Student: What surface does this nanobody cover on its target, a DUF4296 domain-containing protein from Ignavibacteria?

The target sequence is MNRFSFKFLFPLLMITSYILSSCSEEEVIPEENFIHIYVDLMIAQDTTRVNPLPLDSLKEIVFTKHNITSELYDKTIAKYNSLPEAWEEFFEKAIAYLEELKTKKD

The starting nanobody is QVQLVESGGGLVQAGGSLRLSCAASGYTSGFVDMGWYRQAPGKERELVAGIRTLTGKTYYADSVKGRFTISRDNAKNTVYLQMNSLKPEDTAVYYCAARRDPLSDSYYWGQGTQVTVSS

Structure prediction before any mutation:
């Protein structure tokens, strides 16, 4: 006779569901670091007078400085693209950081 | 969900002026830049002008420098292209463009507005 009670089945299903969610989560650049990277990319592009921009060169300089990979950057972009309001909030923080840089001489 | 809507196109004689507008709706902040591209029949779409949203820096194709001016109204998320001293070779469909990823050419595009400059 099957003695697996309904009570044990429900908690097991919840645990399994939680584990699957955790296993599917992709790592992204922490927001504070991503703000610095984004602003560095924008400053690098603004100091370049050529169109089209030399994106590979700018990418290499900034990614080396922040010790990140293209894969991690692309995952982070995808996360922000999937959350419609995330770009709005992020952009406000990036502006604040850029203004902080302008008021400092360091 | 982002929509870009161009307006202000039309027919004008050489030497004339037009002002294009691009209104953005949806989640409309967080663009790296906004700007204008154009495509003439049988030609590839080409950059006309752009503006960096974080710094306000503008950039132009060599063929339009001194004649065209891009500007942005931050309060309305609207970008303008003032086109002066128009030439027949400026005839094209003008597209508003915006992007979020500074390392990508993946733009949000408007449907375009026709500009025709007659000699």
């Amino acid at each position: 006779m099957n003695r697996f009670s309904f009570k044990f089945l429900f908690p097991l299903l919840m645990i399994t569901s939680y584990i699957l969610s955790s296993c599917s989560e992709e790592e992204v650049i922490p927001e504070e670091n991503f703000i610095h990277i984004y602003v560095d990319l924008m400053i690098a592009q603004d100091t370049t007078r050529v169109n089209p921009l030399p994106l590979d060169s700018l990418k290499e300089i900034v990614f080396t400085k922040h010790n990140i990979t293209s894969e991690l950057y692309d995952k982070t972009i995808a996360k922000y693209n999937s959350l419609p309001e995330a770009w709005e909030e992020f952009f406000e923080k990036a502006i604040a950081y850029l203004e902080e840089l302008k008021t400092k001489k360091d | 969900q982002v929509q870009l809507v161009e307006s202000g196109g039309g027919l004008v004689q050489a030497g004339g002026s037009l002002r294009l507008s691009c209104a953005a709706s949806g989640y409309t902040s967080g663009f790296v830049d906004m700007g204008w591209y154009r495509q003439a029949p049988g030609k590839e779409r080409e950059l006309v002008a752009g503006i960096r949203t974080l710094t306000g820096k503008t950039y132009y194709a060599d063929s339009v420098k001194g004649r065209f001016t891009i500007s942005r109204d931050n309060a309305k998320n609207t970008v303008y292209l003032q086109m002066n001293s128009l030439k027949p070779e400026d005839t094209a469909v003008y597209y508003c463009a915006a992007r979020r990823d500074p390392l990508s050419d993946s733009y949000y595009w408007g449907q375009g507005t026709q500009v025709t400059v007659s000699s």

Tutor: It covers a mostly helical surface that mixes hydrophobic and polar side chains. Numbering runs sequentially along each chain, without an antibody scheme. Every structure and binding outcome here is a prediction, with no measured affinity behind it.

Student: The first round changes the binder's L to Q at position 54, in CDR2. The leucine rests against target M42, F91 and I95. What happens?

Tutor: Predicted binding is about the same, so the starting design remains the current lead. Glutamine loses M42 but still meets F91 and I95, which may be enough to match leucine.

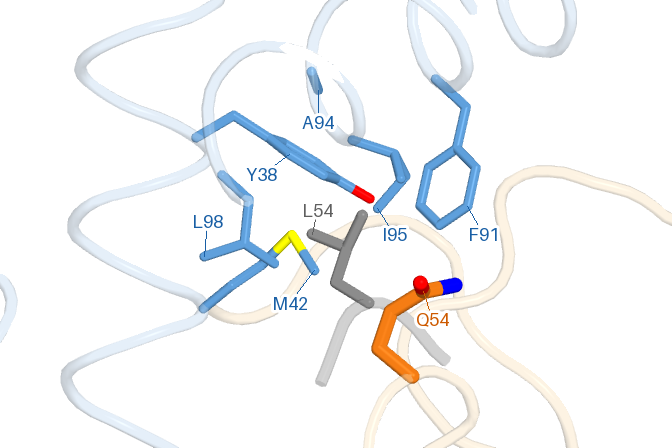
L to Q at position 54 near target M42, F91 and I95, with the old side chain gray, the new one orange and target residues blue. Throughout, dashed lines are the polar contacts of just the one model drawn; the description keeps to bonds found in a majority of the models.

Student: Next come G to I at position 30 and P to F at position 102. The CDR1 glycine grazes target Y38, W87 and F91. The CDR3 proline sits against Y38 and L41, its backbone hydrogen-bonding to Q45.

Tutor: Together they are predicted to diminish binding greatly, and no reliable bound arrangement emerges. Either bulky replacement could crowd the interface or reshape its loop.

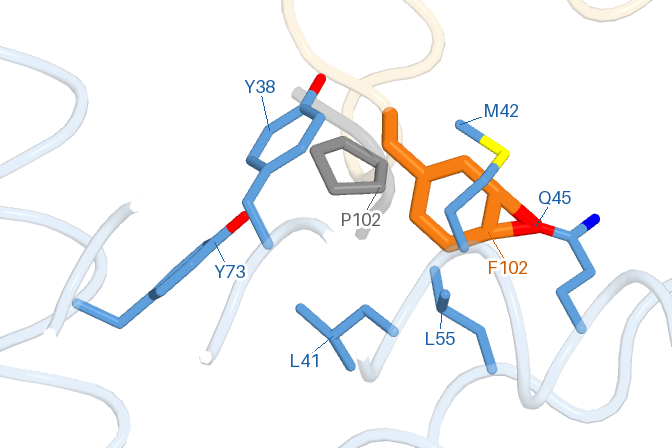
P to F at position 102, near target Y38, L41 and Q45.

Student: What about F to L at position 31 with K to S at position 57? The phenylalanine brushes target F91, while the lysine lies against D46 and hydrogen-bonds to its backbone.

Tutor: Predicted binding is weaker. Leucine finds no stable partner, and serine hydrogen-bonds to D46 without lying against it. Lost reach at either position could be responsible.

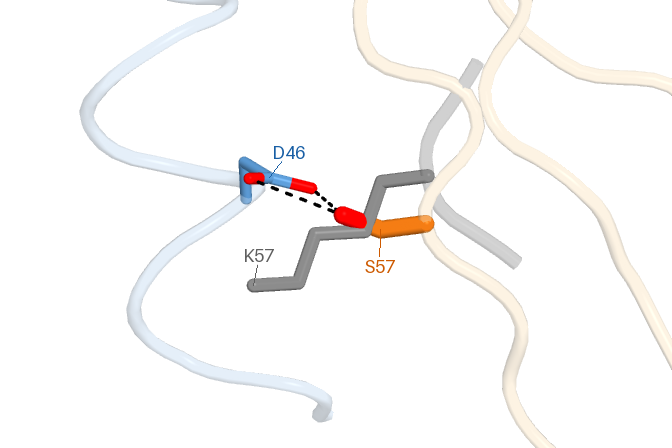
K to S at position 57, beside target D46.

Student: Take S to N at position 29 with R to K at position 100. The serine skims target E88. The arginine leans on W87, and its backbone hydrogen-bonds to Y38.

Tutor: The pair is computed to be unfavorable. Asparagine just grazes F91, and lysine keeps the backbone bond but loses W87. Arginine's flat guanidinium may suit tryptophan better, though neither change is isolated.

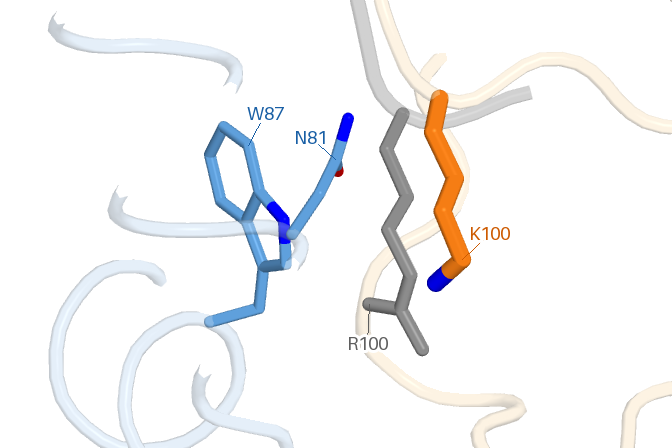
R to K at position 100, near target N81 and W87.

Student: And V to F at position 32? This CDR1 valine touches target Y38 and M42.

Tutor: That is predicted to boost binding, and it enters the current lead. F32 keeps both partners, reaches Q45 and makes a backbone hydrogen bond to Y38. The ring probably fills space that valine leaves empty.

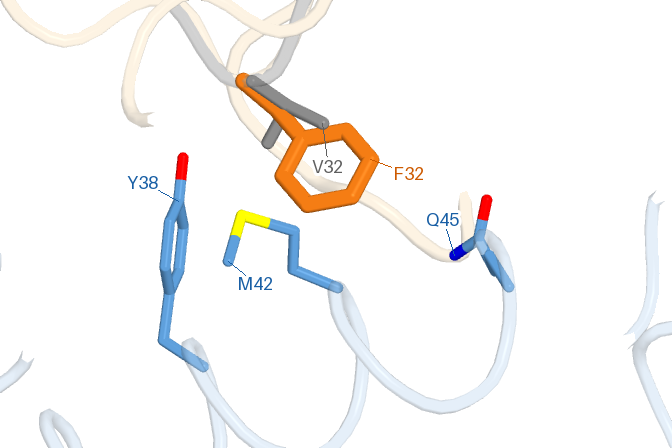
V to F at position 32, near target Y38, M42 and Q45.

Student: Now R to M at position 52 with L to F at position 54. The arginine hydrogen-bonds to target Q45 and forms a salt bridge with D46. The leucine contacts Y38, M42, F91, A94 and I95.

Tutor: Predicted binding is stronger, and both changes carry forward. M52 lies along target M42, Q45 and D46, while F54 reaches I95, L98 and E99. Binder K57 gains a hydrogen bond to the backbone of target Q45. Better nonpolar fit may outweigh the lost salt bridge, but this round cannot divide the credit.

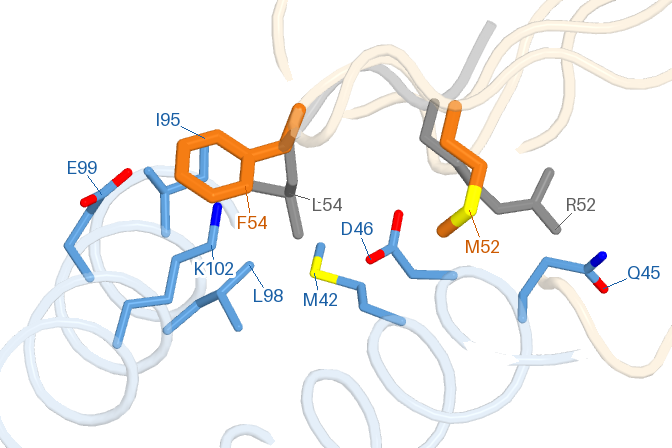
R to M at position 52 and L to F at position 54, near target M42, Q45, D46, I95, L98 and E99.

Student: How does Y to T at position 59 fare? The tyrosine rests on N51, in a target loop.

Tutor: It is predicted to diminish binding. Threonine makes no lasting contact, presumably because it is too short to reach that loop.

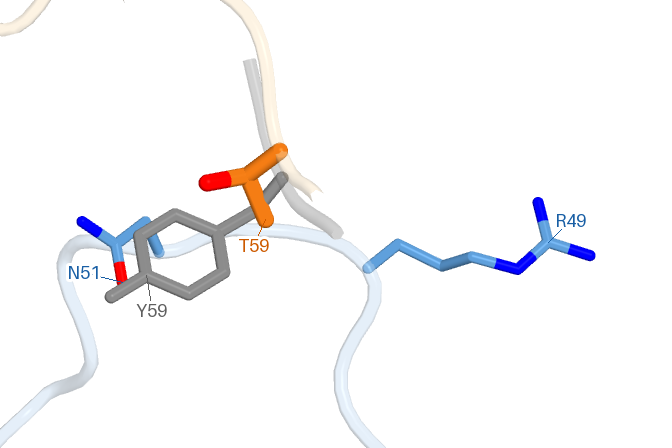
Y to T at position 59, near target R49 and N51.

Student: Consider L to Q at position 103, in CDR3. The leucine nestles among target L41, L58, K59, F63 and Y73.

Tutor: Predicted binding is much weaker. Glutamine picks up L55 but loses L58 and F63, and binder D101 ends up near the like-charged target D74. Placing a polar amide in this greasy pocket probably costs water interactions that the pocket cannot replace.

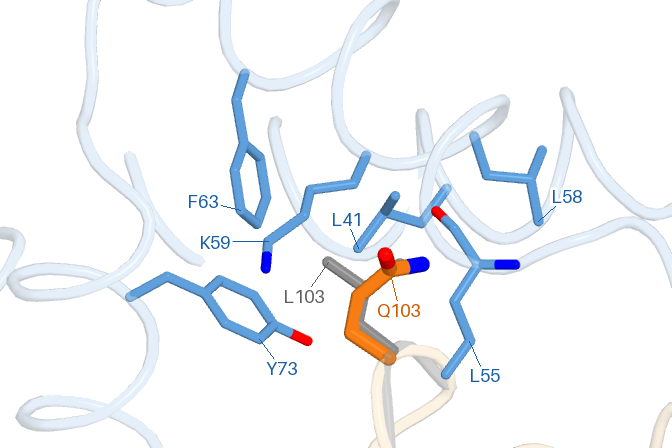
L to Q at position 103, among target L41, L55, L58, K59, F63 and Y73.

Student: Suppose we go back, F to L at position 54, keeping M52. The ring touches target I95, L98 and E99.

Tutor: The reversal is computed to be unfavorable, so F54 stays. Leucine settles against M42, F91 and I95, and binder K57 loses its bond to the backbone of target Q45. This isolates a benefit of phenylalanine alongside M52, plausibly its reach toward L98 and E99.

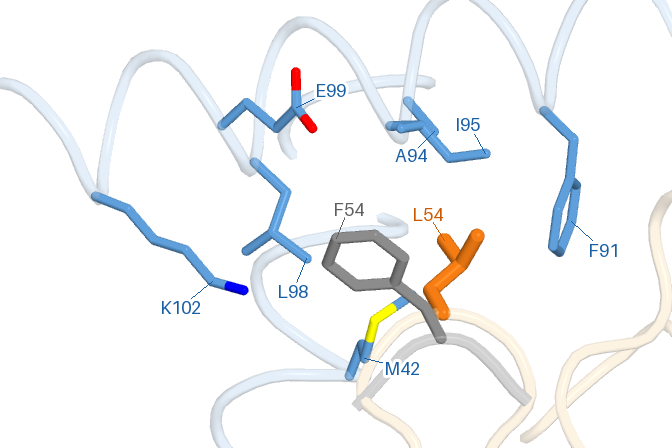
F to L at position 54, near target M42, F91, I95, L98 and E99.

Student: What of D to Y at position 105? This CDR3 aspartate has no regular partner on the target.

Tutor: The change is predicted to boost binding and joins the current lead. Y105 meets target L55. Elsewhere, binder S29 gains hydrogen bonding to target E88, and binder F54 reaches target M42. The benefit could come from these contacts or from removing a negative charge near an acid-rich target.

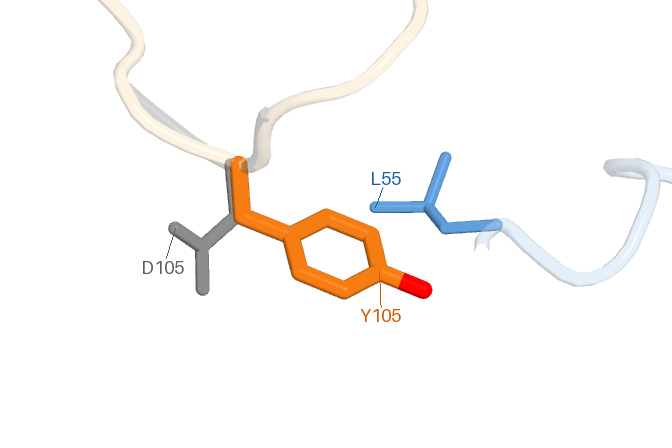
D to Y at position 105, beside target L55.

Student: Then R to P at position 100, where the arginine still leans on target W87 and bonds to Y38 through its backbone?

Tutor: Predicted binding is far weaker, with no trustworthy placement of the binder. Proline lacks a backbone NH, restricts the loop and has little reach toward W87, any of which could matter.

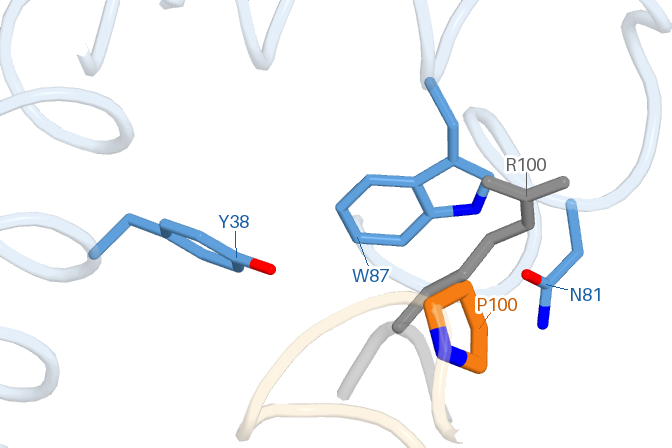
R to P at position 100, with the designs superimposed, near target Y38, N81 and W87.

Student: Here are Y to R at position 27 and D to F at position 101. The tyrosine covers target P84, E85 and E88. The aspartate hydrogen-bonds to Y73 and touches I77.

Tutor: This combination is computed to be highly unfavorable, and the bound arrangement is uncertain. Phenylalanine cannot make aspartate's side-chain hydrogen bonds, and arginine may cover P84 poorly, but their effects cannot be separated.

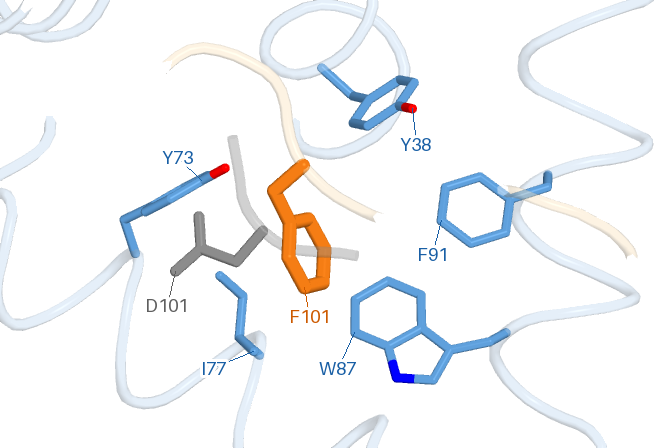
D to F at position 101, near target Y38, Y73, I77 and W87.

Student: What does Y to V at position 105 do, given that the tyrosine touches target L55?

Tutor: It leaves predicted binding essentially unchanged, and the current lead keeps Y105. Valine has no consistent contact, though binder L103 now reaches target L55 and V62. So the earlier gain may owe more to removing aspartate than to adding a ring.

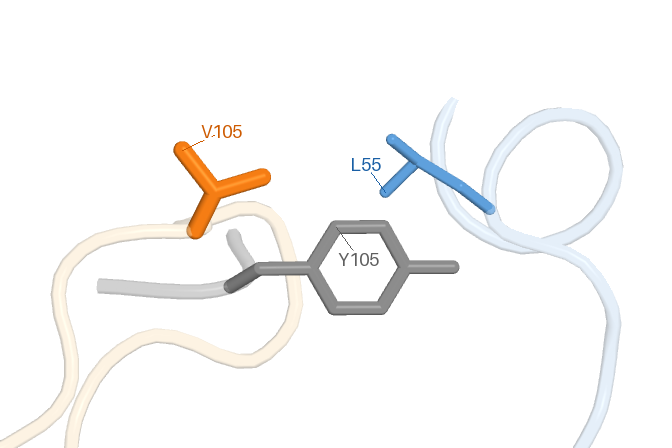
Y to V at position 105, beside target L55.

Student: And F to Y at position 32? The ring now sits against target Y38, L41, M42 and Q45.

Tutor: Predicted binding is weaker. Tyrosine hydrogen-bonds to the backbone of L41 but loses Q45. Binder M52 also loses target D46, and binder L103 trades target L41 for L55 and V62. Accommodating the hydroxyl seems to disturb a snug fit.

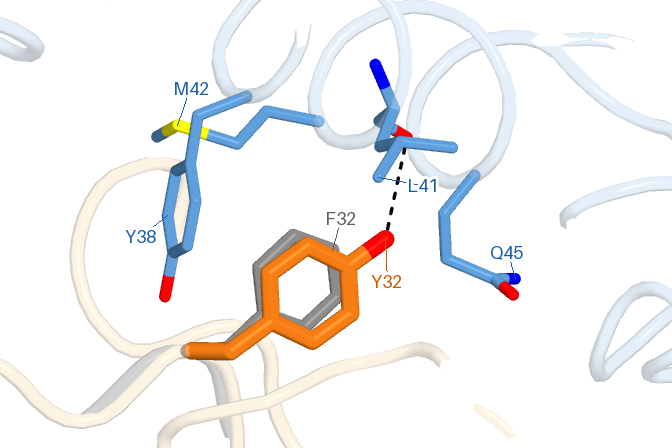
F to Y at position 32, near target Y38, L41, M42 and Q45.

Student: Next is F to V at position 31. The phenylalanine only brushes target Y38 and F91.

Tutor: This is computed to be unfavorable. Valine still grazes F91, but binder Y27 loses target P84, E85 and E88, even as binder T28 gains a hydrogen bond to E88. F31 may support the shape of CDR1, which would also fit the earlier result involving leucine.

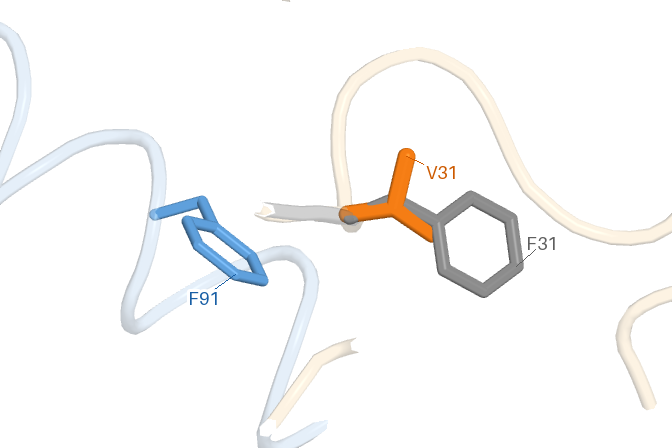
F to V at position 31, beside target F91.

Student: How about M to Q at position 52? The methionine runs along target M42, Q45 and D46.

Tutor: The change is predicted to diminish binding. Glutamine hydrogen-bonds to Q45 and the backbone of M42 but loses D46, while binder Y27 and S29 lose contacts with target E88. The new bonds may not repay the cost of stripping water from an amide.

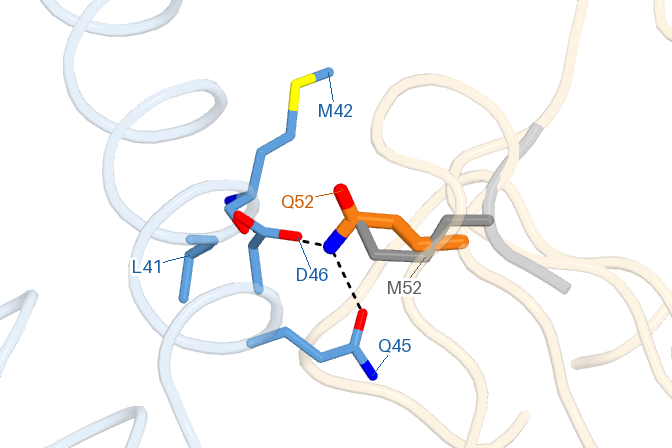
M to Q at position 52, near target M42, Q45 and D46.

Student: Now K to H at position 57 with Y to L at position 105. The lysine lies against target D46 and hydrogen-bonds to the backbones of Q45, D46 and T48. The tyrosine touches L55.

Tutor: Predicted binding is much weaker, and the binder shifts on the target. Histidine contacts and hydrogen-bonds to W87 instead, while leucine has no steady partner. Since valine is tolerated at 105, losing the lysine is the likelier cause, though that is an inference.

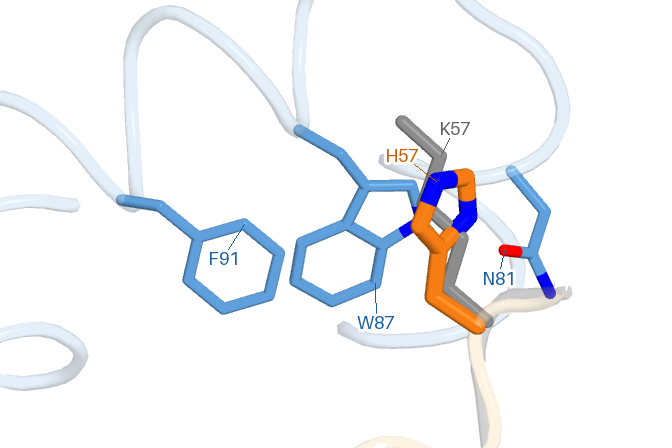
K to H at position 57, with the designs superimposed, near target N81, W87 and F91.

Student: What about F to S at position 32 with L to V at position 103? The phenylalanine meets target Y38, L41, M42 and Q45, and the leucine sits among L41, L58, K59, F63 and Y73.

Tutor: The pair is predicted to diminish binding sharply. Serine retains only M42, and valine loses L58 and F63. Both smaller side chains probably leave gaps, though their shares of the loss are unknown.

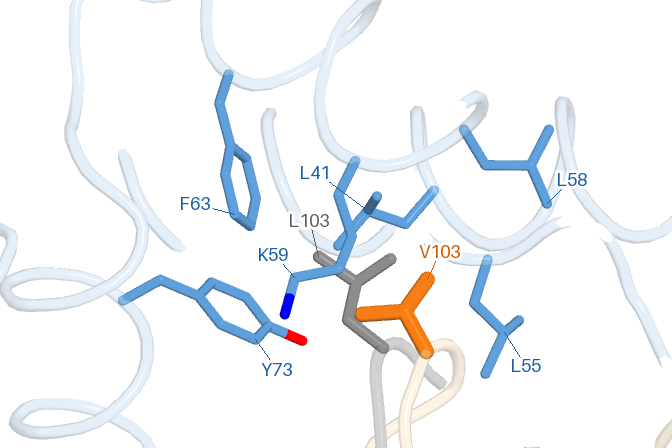
L to V at position 103, among target L41, L58, K59, F63 and Y73.

Student: Which design comes out best overall?

Tutor: The one carrying V to F at position 32, R to M at position 52, L to F at position 54 and D to Y at position 105. Its predicted binding is far stronger than the start's, and its interface is modelled with confidence.

Its sequence is QVQLVESGGGLVQAGGSLRLSCAASGYTSGFFDMGWYRQAPGKERELVAGIMTFTGKTYYADSVKGRFTISRDNAKNTVYLQMNSLKPEDTAVYYCAARRDPLSYSYYWGQGTQVTVSS

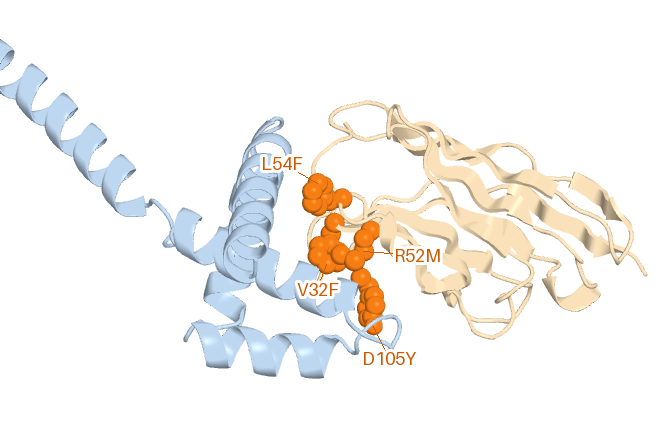
The whole final complex, with the target pale blue, the binder pale orange and side chains that differ from the start as orange spheres.

Student: So what does this target want from a binder?

Tutor: The predictions favor well-fitted nonpolar side chains: F32 against target Y38, L41 and M42, M52 along M42, Q45 and D46, F54 toward I95 and L98, and L103 in the pocket lined by L58 and F63. They also favor keeping Y59 for its reach to target N51, F31 apparently for loop support, and R100 beside target W87. Position 105 takes either tyrosine or valine in place of the starting aspartate.

Less certainly, because these change only in pairs, they favor keeping binder K57 bonded to the target backbone around D46, D101 bonded to target Y73, and Y27, G30 and P102 as they are. They argue against proline at 100, smaller residues at 31 and 59, and polar groups at 32, 52 or 103, even where those add a hydrogen bond.